Biochemist: The target is a bacterial DUF4258 domain-containing protein: MDYRLTRHAIEGLGERSIPLQLVEMVLADPEQQFEEDGLMVYQSRFEGTQGKTYLLRVFVNTAVSPARVVTVYRTSKLNKYWR
The starting antibody Fv, numbered sequentially along each chain, is: VH: QVQLQESGPGLVKPSETLSLTCTVSGGSISSNYEYWGWIRQPPGKGLEWIGSILGAKSTTYNPSLKSRVTISVDTSKNQFSLKMNSMTAADTAVYYCARDLRYFYDLSGRPIREVEDYWGQGTLVTVSS VL: QSALTQPPSVSGAPGQRVAISCTGSSADDDDVFTVHWYQQLPRTAPKLLIYGNDNRPSGVPDRFSGSQSGTSASLVITGLQPEDEADYFCQSYDISVRDVVFGTGTKVTVL

This is the structural model for those sequences.
């Protein structure tokens, strides 16, 4: 998928200490993808520090070309967001 | 120690397709968090990034070259390759494969303390009739 | 793609200080300007010298240092040595478009 990151997404990577390569890997080969509130969500699990499992969630506006990554965050609440 | 070696023809005719292969030893190209790239340098001139691949899955290209460039991977041979269509004399250059250092954070989002880059020796590709 | 601007050449005598500027074109954006620096000796591949503006890999002498302010970065060589005669390139990465851009290159001559 051809895509760019918005300023909000880039600032979020820094604020949340999310490596860009994780975002690129999720968008290249997501474990799950689905629509949520008009955005596509691409998400995958990854192992963080000390072996903890996190979910990286990537929100994309696919209604434009190239697509726009709007928001990225990680969460330990897998049961809430894993489908 | 990671080592990279370019292979392919040194002479290409105008309008033909360049095909180069980079063989990686001492590390895995599918090891998820490193960029592997192609960079070229016309004789006596500067460096130009062509494109990169992340984790054998995600490719990015220089926008000025994107329409005629493809980077691919053979994970079983630990190789990545460059194809560049419609070669012209302006494409005469030394072509390098490299571990592309664009991001230096680990999977936990912390700066990597020990950063090393790796480059092949380069291969001259001449476009001549 | 726009190359980063560097002076074509700088020179100094052994022991002197030289500085190389690297200037991006996008002063209007609030994007973080982060550069890496490469040294290229004659007929060899480039070698990483400085990463992330001011970090020095193991094995790089401490006479090499980097800094950044605004849309400009600088590589400084103190105590210039004959073996420092080489071409020097800065490189940036645009996170938004995921694009890698090299500087125009600077030839350092040791007099």
């Amino acid at each position: 998928m051809d895509y760019r990151l918005t300023r909000h997404a880039i600032e979020g990577l820094g604020e949340r200490s999310i490596p860009l390569q994780l975002v690129e890997m999720v968008l290249a080969d997501p474990e799950q993808q689905f629509e949520e509130d008009g955005l596509m969500v691409y998400q995958s699990r990854f192992e963080g520090t000390q072996g903890k499992t996190y979910l990286l969630r990537v929100f994309v506006n696919t209604a434009v070309s190239p697509a726009r990554v709007v928001t990225v965050y990680r969460t330990s609440k897998l049961n809430k967001y894993w489908r | 120690q990671v080592q990279l070696q370019e292979s392919g023809p040194g002479l290409v005719k105008p309008s033909e397709t360049l095909s180069l292969t980079c063989t990686v030893s001492g590390g895995s190209i599918s090891s998820n968090y490193e960029y592997w790239g192609w960079i070229r340098q016309p004789p006596g001139k500067g460096l130009e990034w062509i494109g990169s691949i992340l984790g054998a899955k995600s490719t990015t290209y220089n926008p000025s070259l994107k329409s005629r460039v493809t980077i691919s991977v053979d994970t079983s041979k630990n190789q990545f390759s460059l194809k560049m269509n419609s070669m012209t004399a302006a494409d005469t250059a030394v072509y390098y494969c490299a571990r592309d250092l664009r991001y230096f954070y680990d999977l936990s989002g912390r700066p990597i303390r020990e950063v090393e880059d790796y480059w092949g020796q380069g291969t001259l590709v001449t476009v001549s009739s | 793609q726009s190359a980063l601007t560097q002076p074509p050449s700088v020179s100094g005598a052994p022991g002197q200080r030289v500085a190389i500027s690297c200037t991006g074109s996008s002063a209007d954006d609030d994007d973080v300007f982060t550069v890496h620096w490469y040294q290229q000796l004659p007929r060899t591949a480039p070698k990483l010298l400085i990463y992330g503006n001011d970090n020095r890999p193991s094995g790089v002498p401490d006479r090499f240092s980097g800094s950044q302010s605004g849309t400009s970065a600088s590589l400084v060589i103190t105590g210039l040595q004959p073996e420092d005669e080489a071409d020097y390139f800065c490189q940036s990465y645009d996170i938004s478009v995921r694009d890698v851009v090299f500087g125009t290159g600077t030839k350092v001559t040791v007099l």

Structural biologist: All structures and binding changes here are computed predictions, not laboratory measurements.

Biochemist: The first trial is VH Y35F, in CDR-H1. The tyrosine lies against target Q21 and E24, hydrogen-bonding to E24. Is this edit predicted to make a weaker binder?

Structural biologist: Yes, predicted weaker. The variant cannot be placed reliably, but phenylalanine lacks the hydroxyl, suggesting that the bond to E24 matters.

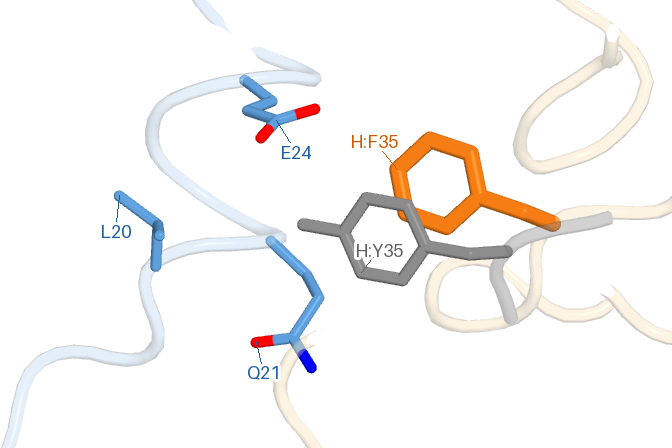
VH Y35F beside target L20, Q21 and E24, with old side chains gray, new ones orange and target residues blue. Only one of the repeated predictions is pictured each time, with dashes for its possible hydrogen bonds; a bond that most other predictions lack is treated as absent in the text.

Biochemist: In CDR-L3, VL R98 hydrogen-bonds to target Y3 and its backbone, and touches L5 and E24. Is the VL R98N variant predicted to bind more weakly than the running best, or more strongly?

Structural biologist: Much more weakly, by prediction. No dependable pose emerges; asparagine is probably too short to span those residues.

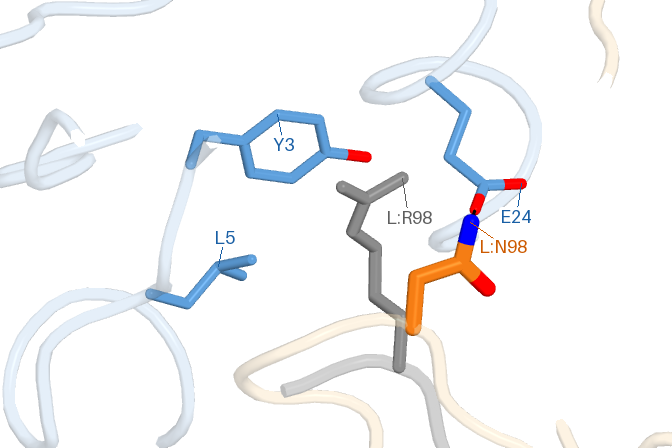
VL R98N with target Y3, L5 and E24.

Biochemist: VH S108D and R113K come together in CDR-H3. The serine grazes target S17 and T49; the arginine makes no lasting contact. Would they hurt the modelled grip?

Structural biologist: No, they are predicted to improve it, and both stay. VH D108 meets target G48 and hydrogen-bonds to T49's side chain and backbone, while VH D106 also reaches T49. VH K113 remains uninvolved, so the carboxylate is the likelier cause, though it isn't isolated.

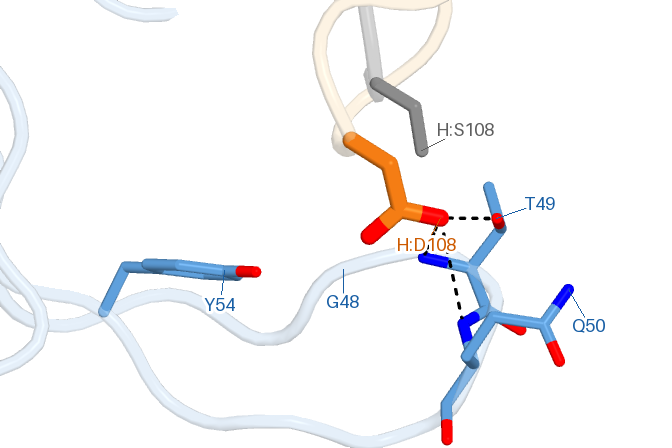
VH S108D with target G48, T49, Q50 and Y54.

Biochemist: VH Y105 rests against target S17. Is computed binding increased, decreased or unchanged by VH Y105I?

Structural biologist: Increased, by prediction, making this the running best. Isoleucine contacts target S17, I18 and P19, so a compact, branched hydrophobe seems to fit this loop better.

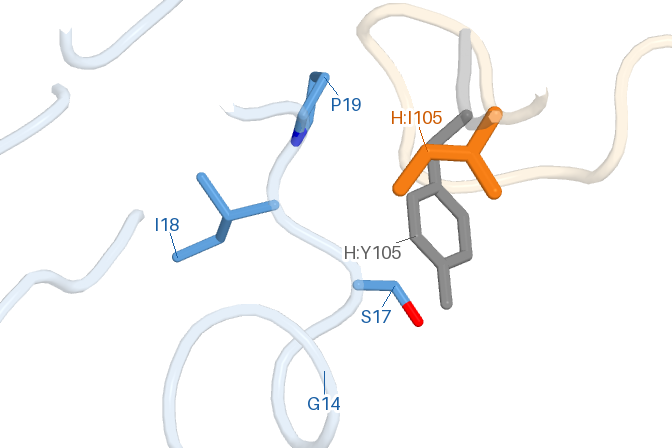
VH Y105I with target G14, S17, I18 and P19.

Biochemist: Next come VH Y35H and, in CDR-H2, L54V. Both old residues touch target Q21 and E24, the tyrosine bonding to E24 and the leucine also reaching M25. Is the target expected to be bound less tightly?

Structural biologist: Yes, less tightly in the prediction. Histidine still bonds to E24, but valine touches only E24, and VL Y93 loses its bond there. The smaller side chains may cover this helix less well, though either could be responsible.

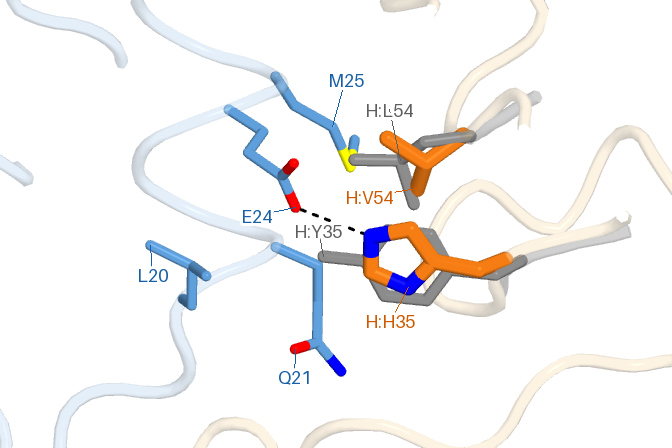
VH Y35H and L54V with target L20, Q21, E24 and M25.

Biochemist: VH Y103 touches target Q21, and VH I105 covers S17 through P19. Would VH Y103S with I105Y make the binder better?

Structural biologist: Probably not; the prediction looks about unchanged, so neither is kept. The restored tyrosine reaches only S17, while the serine meets P19, perhaps compensating.

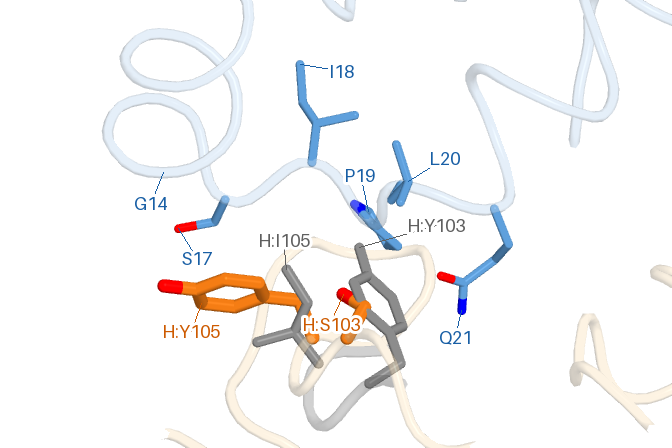
VH Y103S and I105Y with target G14 and S17 through Q21.

Biochemist: Consider VH Y35L with VL S96D. The tyrosine bonds to target E24; the serine bonds to the backbone of target L5, partly through its own backbone. Is this expected to be a weaker binder?

Structural biologist: Yes, predicted far weaker, with no trustworthy pose. Leucine cannot bond to E24, and aspartate might disturb the pairing with the L5 strand, but their effects can't be separated.

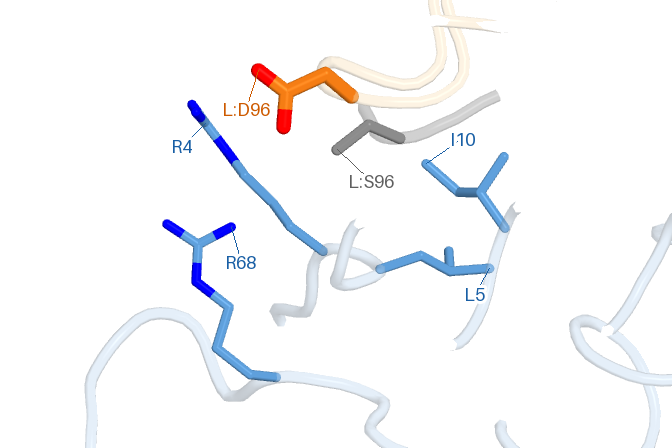
VL S96D with target R4, L5, I10 and R68.

Biochemist: In the running best, VH N32 in CDR-H1 has no stable contact. Would predicted binding be weaker or stronger with VH N32R?

Structural biologist: Stronger, as modelled, and the edit carries forward. Arginine lies along target M25 and forms a salt bridge with D29, so both length and charge plausibly help.

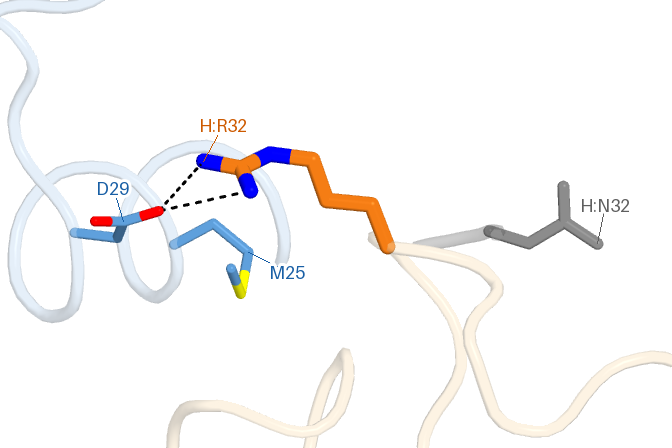
VH N32R with target M25 and D29.

Biochemist: VH G55, in CDR-H2, only brushes target M25. Would VH G55N hurt the predicted grip?

Structural biologist: Yes, it is expected to weaken binding greatly. Asparagine settles against M25, but VH R32 and K57 lose that residue, and R32 loses its bridge to target D29. In this setting, the added side chain may displace its neighbours.

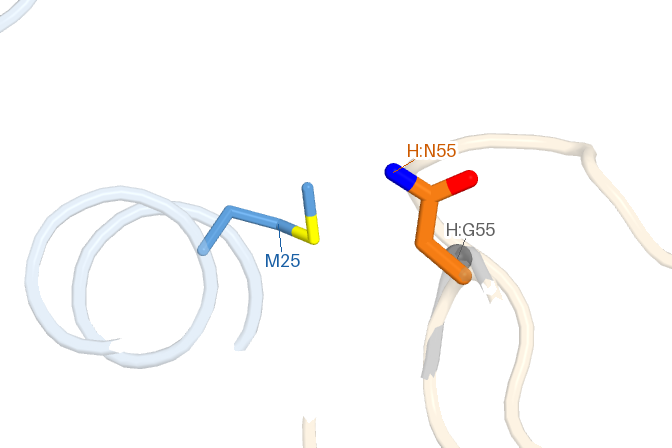
VH G55N with target M25.

Biochemist: VL Y93, in CDR-L3, touches target L20 and hydrogen-bonds to E24. How would you classify VL Y93M?

Structural biologist: Predicted binding is about unchanged, and the running best stands. Methionine keeps the L20 contact without the hydrogen bond, which therefore seems dispensable.

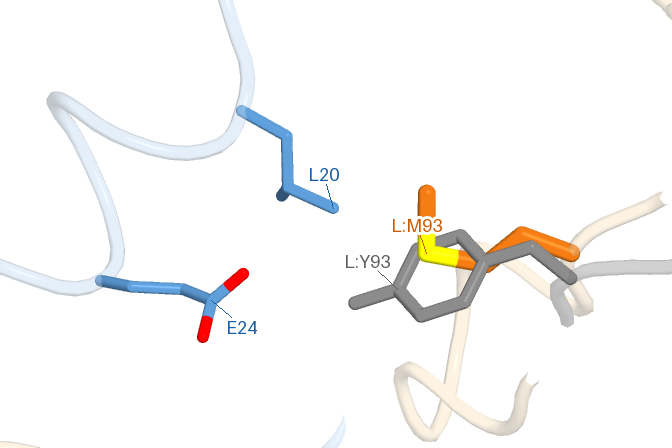
VL Y93M with target L20 and E24.

Biochemist: VH S58, in CDR-H2, skims target E24 and A28. Will predicted binding be less tight after VH S58P?

Structural biologist: Yes, less tight, as modelled. Proline makes no lasting contact, VH R32 loses its bridge to target D29, and VH K57 stops packing against M25 and D29. A new bridge from VL R98 to target E24 apparently cannot compensate. Proline may distort the loop.

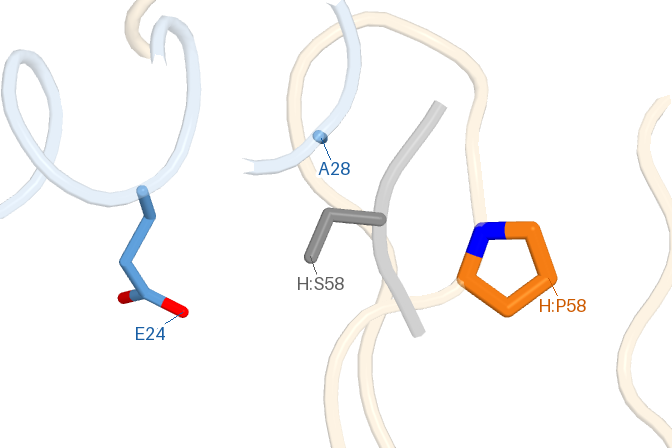
VH S58P with target E24 and A28.

Biochemist: Now take VH G55N, VH S58I and VL D94N together. The glycine grazes target M25, the serine grazes E24 and A28, and the aspartate has no regular partner. Would they make the binder better?

Structural biologist: Probably, yes, going by the prediction, and all three are retained. VH I58 sits against target M25 and A28, VH N55 only brushes M25, and VL N94 stays uninvolved. VH Y33 gains a backbone bond to target Q21, although VH R32 loses its D29 bridge. Since G55N alone fared badly, its effect may depend on context; the isoleucine's hydrophobic fit is a plausible but unproven source of the gain.

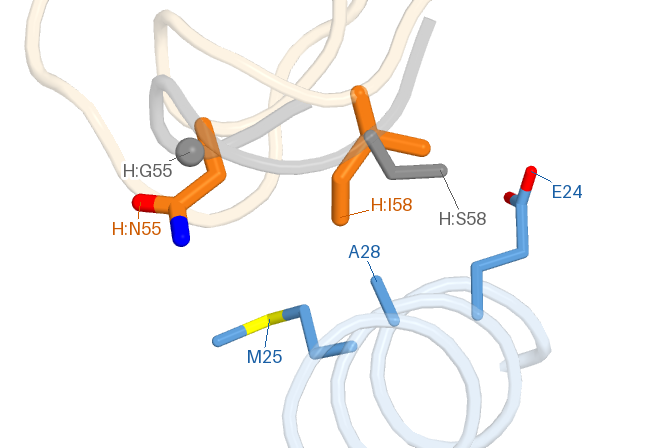
VH G55N and S58I with target E24, M25 and A28.

Biochemist: VH K57 forms a salt bridge with target D29, and VL Y93 touches L20. Is VH K57R with VL Y93M predicted to make a weaker binder?

Structural biologist: No, a stronger one by prediction, giving a new running best. Arginine keeps the bridge, methionine just grazes L20, and VL R98 shifts from target E24 toward L5 and L20. Y93M was neutral earlier, hinting at the arginine, but the contacts don't settle it.

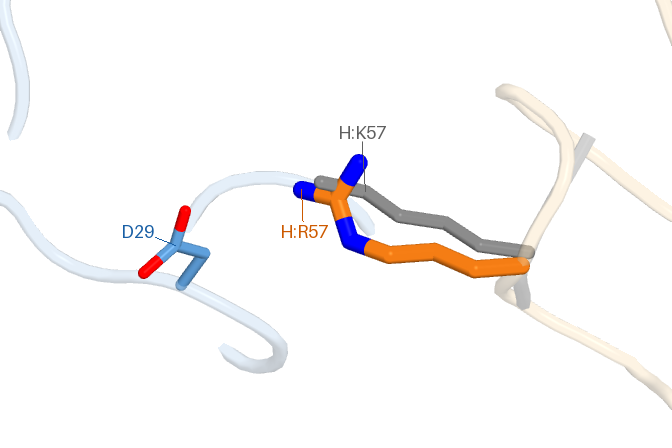
VH K57R with target D29.

Biochemist: VH Y33, in CDR-H1, covers target Q21, L22 and M25, with a backbone bond to Q21. VH L54 touches Q21 and E24. Is the variant with VH Y33S and L54I expected to bind more weakly or more strongly?

Structural biologist: More weakly, in the prediction. Serine hardly reaches Q21, and isoleucine retains only Q21. Losing the ring's broad coverage of the helix probably costs something, though both edits remove contacts.

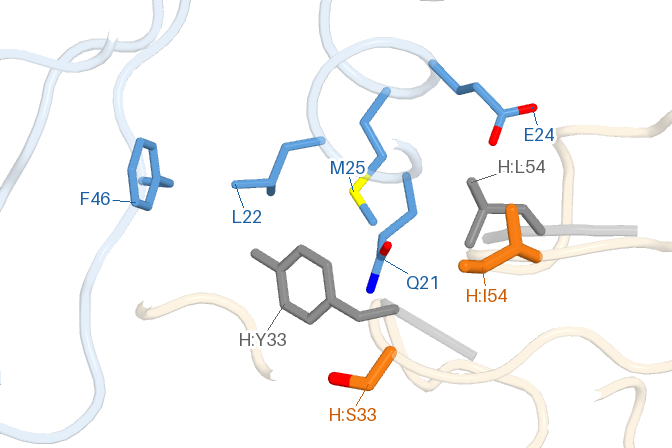
VH Y33S and L54I with target Q21, L22, E24, M25 and F46.

Biochemist: VH R110, in CDR-H3, lightly touches target Q50. Would VH R110Y hurt the computed grip?

Structural biologist: No, predicted binding holds roughly steady, and the edit isn't adopted. Tyrosine finds no consistent partner, so this position seems peripheral.

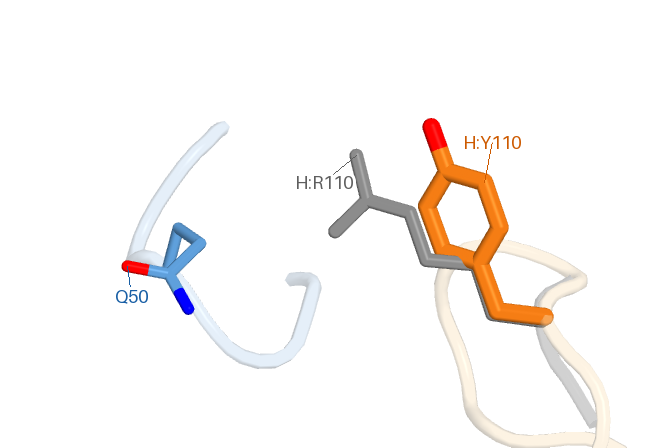
VH R110Y with target Q50.

Biochemist: VH Y33N is paired with VL V32F, in CDR-L1. The tyrosine covers target Q21, L22 and M25; the valine touches target R7 and I10. Is modelled binding increased, decreased or unchanged?

Structural biologist: Sharply decreased, in the prediction. Asparagine only skims Q21, phenylalanine keeps only I10, and VL D29 and D30 lose hydrogen bonds to target R7. One edit removes bulk from the helix and the other may crowd CDR-L1; either could dominate.

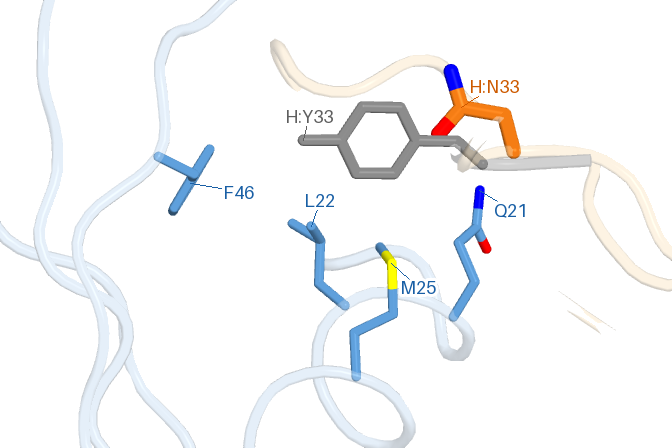
VH Y33N with target Q21, L22, M25 and F46.

Biochemist: Take VH R32F, T60S and L107R. The arginine touches target M25, the threonine grazes E24, and the leucine, in CDR-H3, contacts L22 with a backbone bond to R74. Is binding expected to be less tight?

Structural biologist: Yes, far less tight, as computed. VH F32 spreads over target L22, M25 and F46, while VH Y33 loses L22 and M25. VH R107 keeps the R74 bond but trades L22 for E47, and VH S60 still grazes E24. Disrupted packing around L22 is a reasonable explanation, without implicating any single edit.

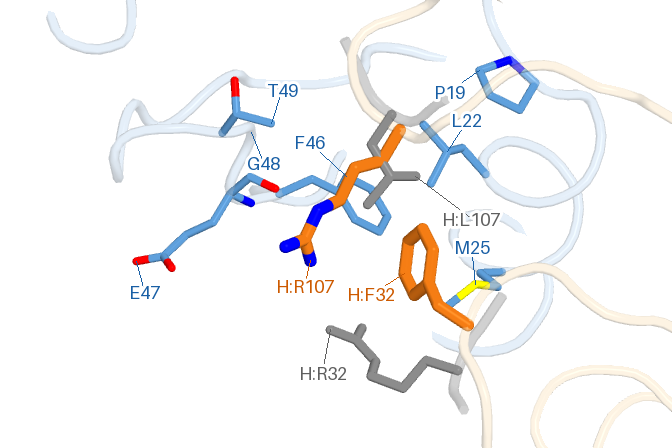
VH R32F and L107R with target P19, L22, M25 and F46 through T49.

Biochemist: Which design is best overall?

Structural biologist: The one carrying VH N32R, G55N, K57R, S58I, Y105I, S108D and R113K, plus VL Y93M and D94N. It has a confident modelled interface and is predicted to bind far better than the start: VH: QVQLQESGPGLVKPSETLSLTCTVSGGSISSRYEYWGWIRQPPGKGLEWIGSILNARITTYNPSLKSRVTISVDTSKNQFSLKMNSMTAADTAVYYCARDLRYFIDLDGRPIKEVEDYWGQGTLVTVSS VL: QSALTQPPSVSGAPGQRVAISCTGSSADDDDVFTVHWYQQLPRTAPKLLIYGNDNRPSGVPDRFSGSQSGTSASLVITGLQPEDEADYFCQSMNISVRDVVFGTGTKVTVL

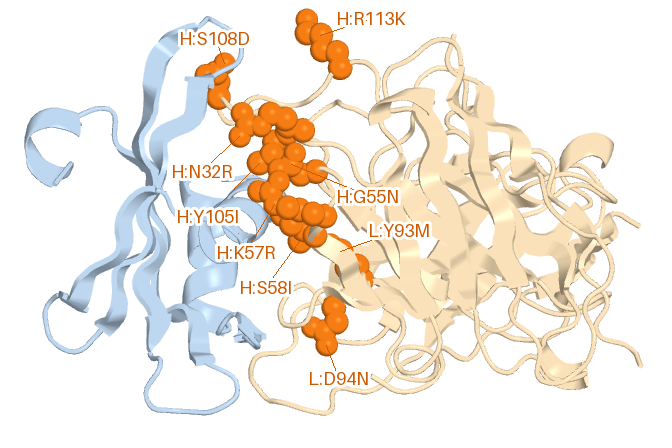
The whole final complex, with the target pale blue, the binder pale orange and changed side chains as orange spheres.

Biochemist: What does this target want from a binder?

Structural biologist: The predictions favor covering the target helix from L20 to A28 with tyrosines at VH 33 and 35, the latter bonding to E24, and hydrophobes at VH 54, 58 and 107. Arginine suits VH 32, beside target M25, and VH 57, facing target D29. The target's S17 to P19 loop favors isoleucine at VH 105, and target T49 a hydrogen-bond acceptor such as aspartate at VH 108.

On the other side, they favor VL S96 pairing with the target's L5 backbone, the long VL R98 reaching target Y3, small hydrophobes at VL 32 and 95 against target I10, and CDR-L1 aspartates facing target R4 and R68. VH 110 and VL 93 look tolerant.

They argue against replacing VH Y35, shortening VL R98, putting proline at VH 58, or enlarging VH G55 on its own. Shrinking VH Y33 and placing charge at VH 107 or VL 96 also look risky, though those edits appear only in combinations.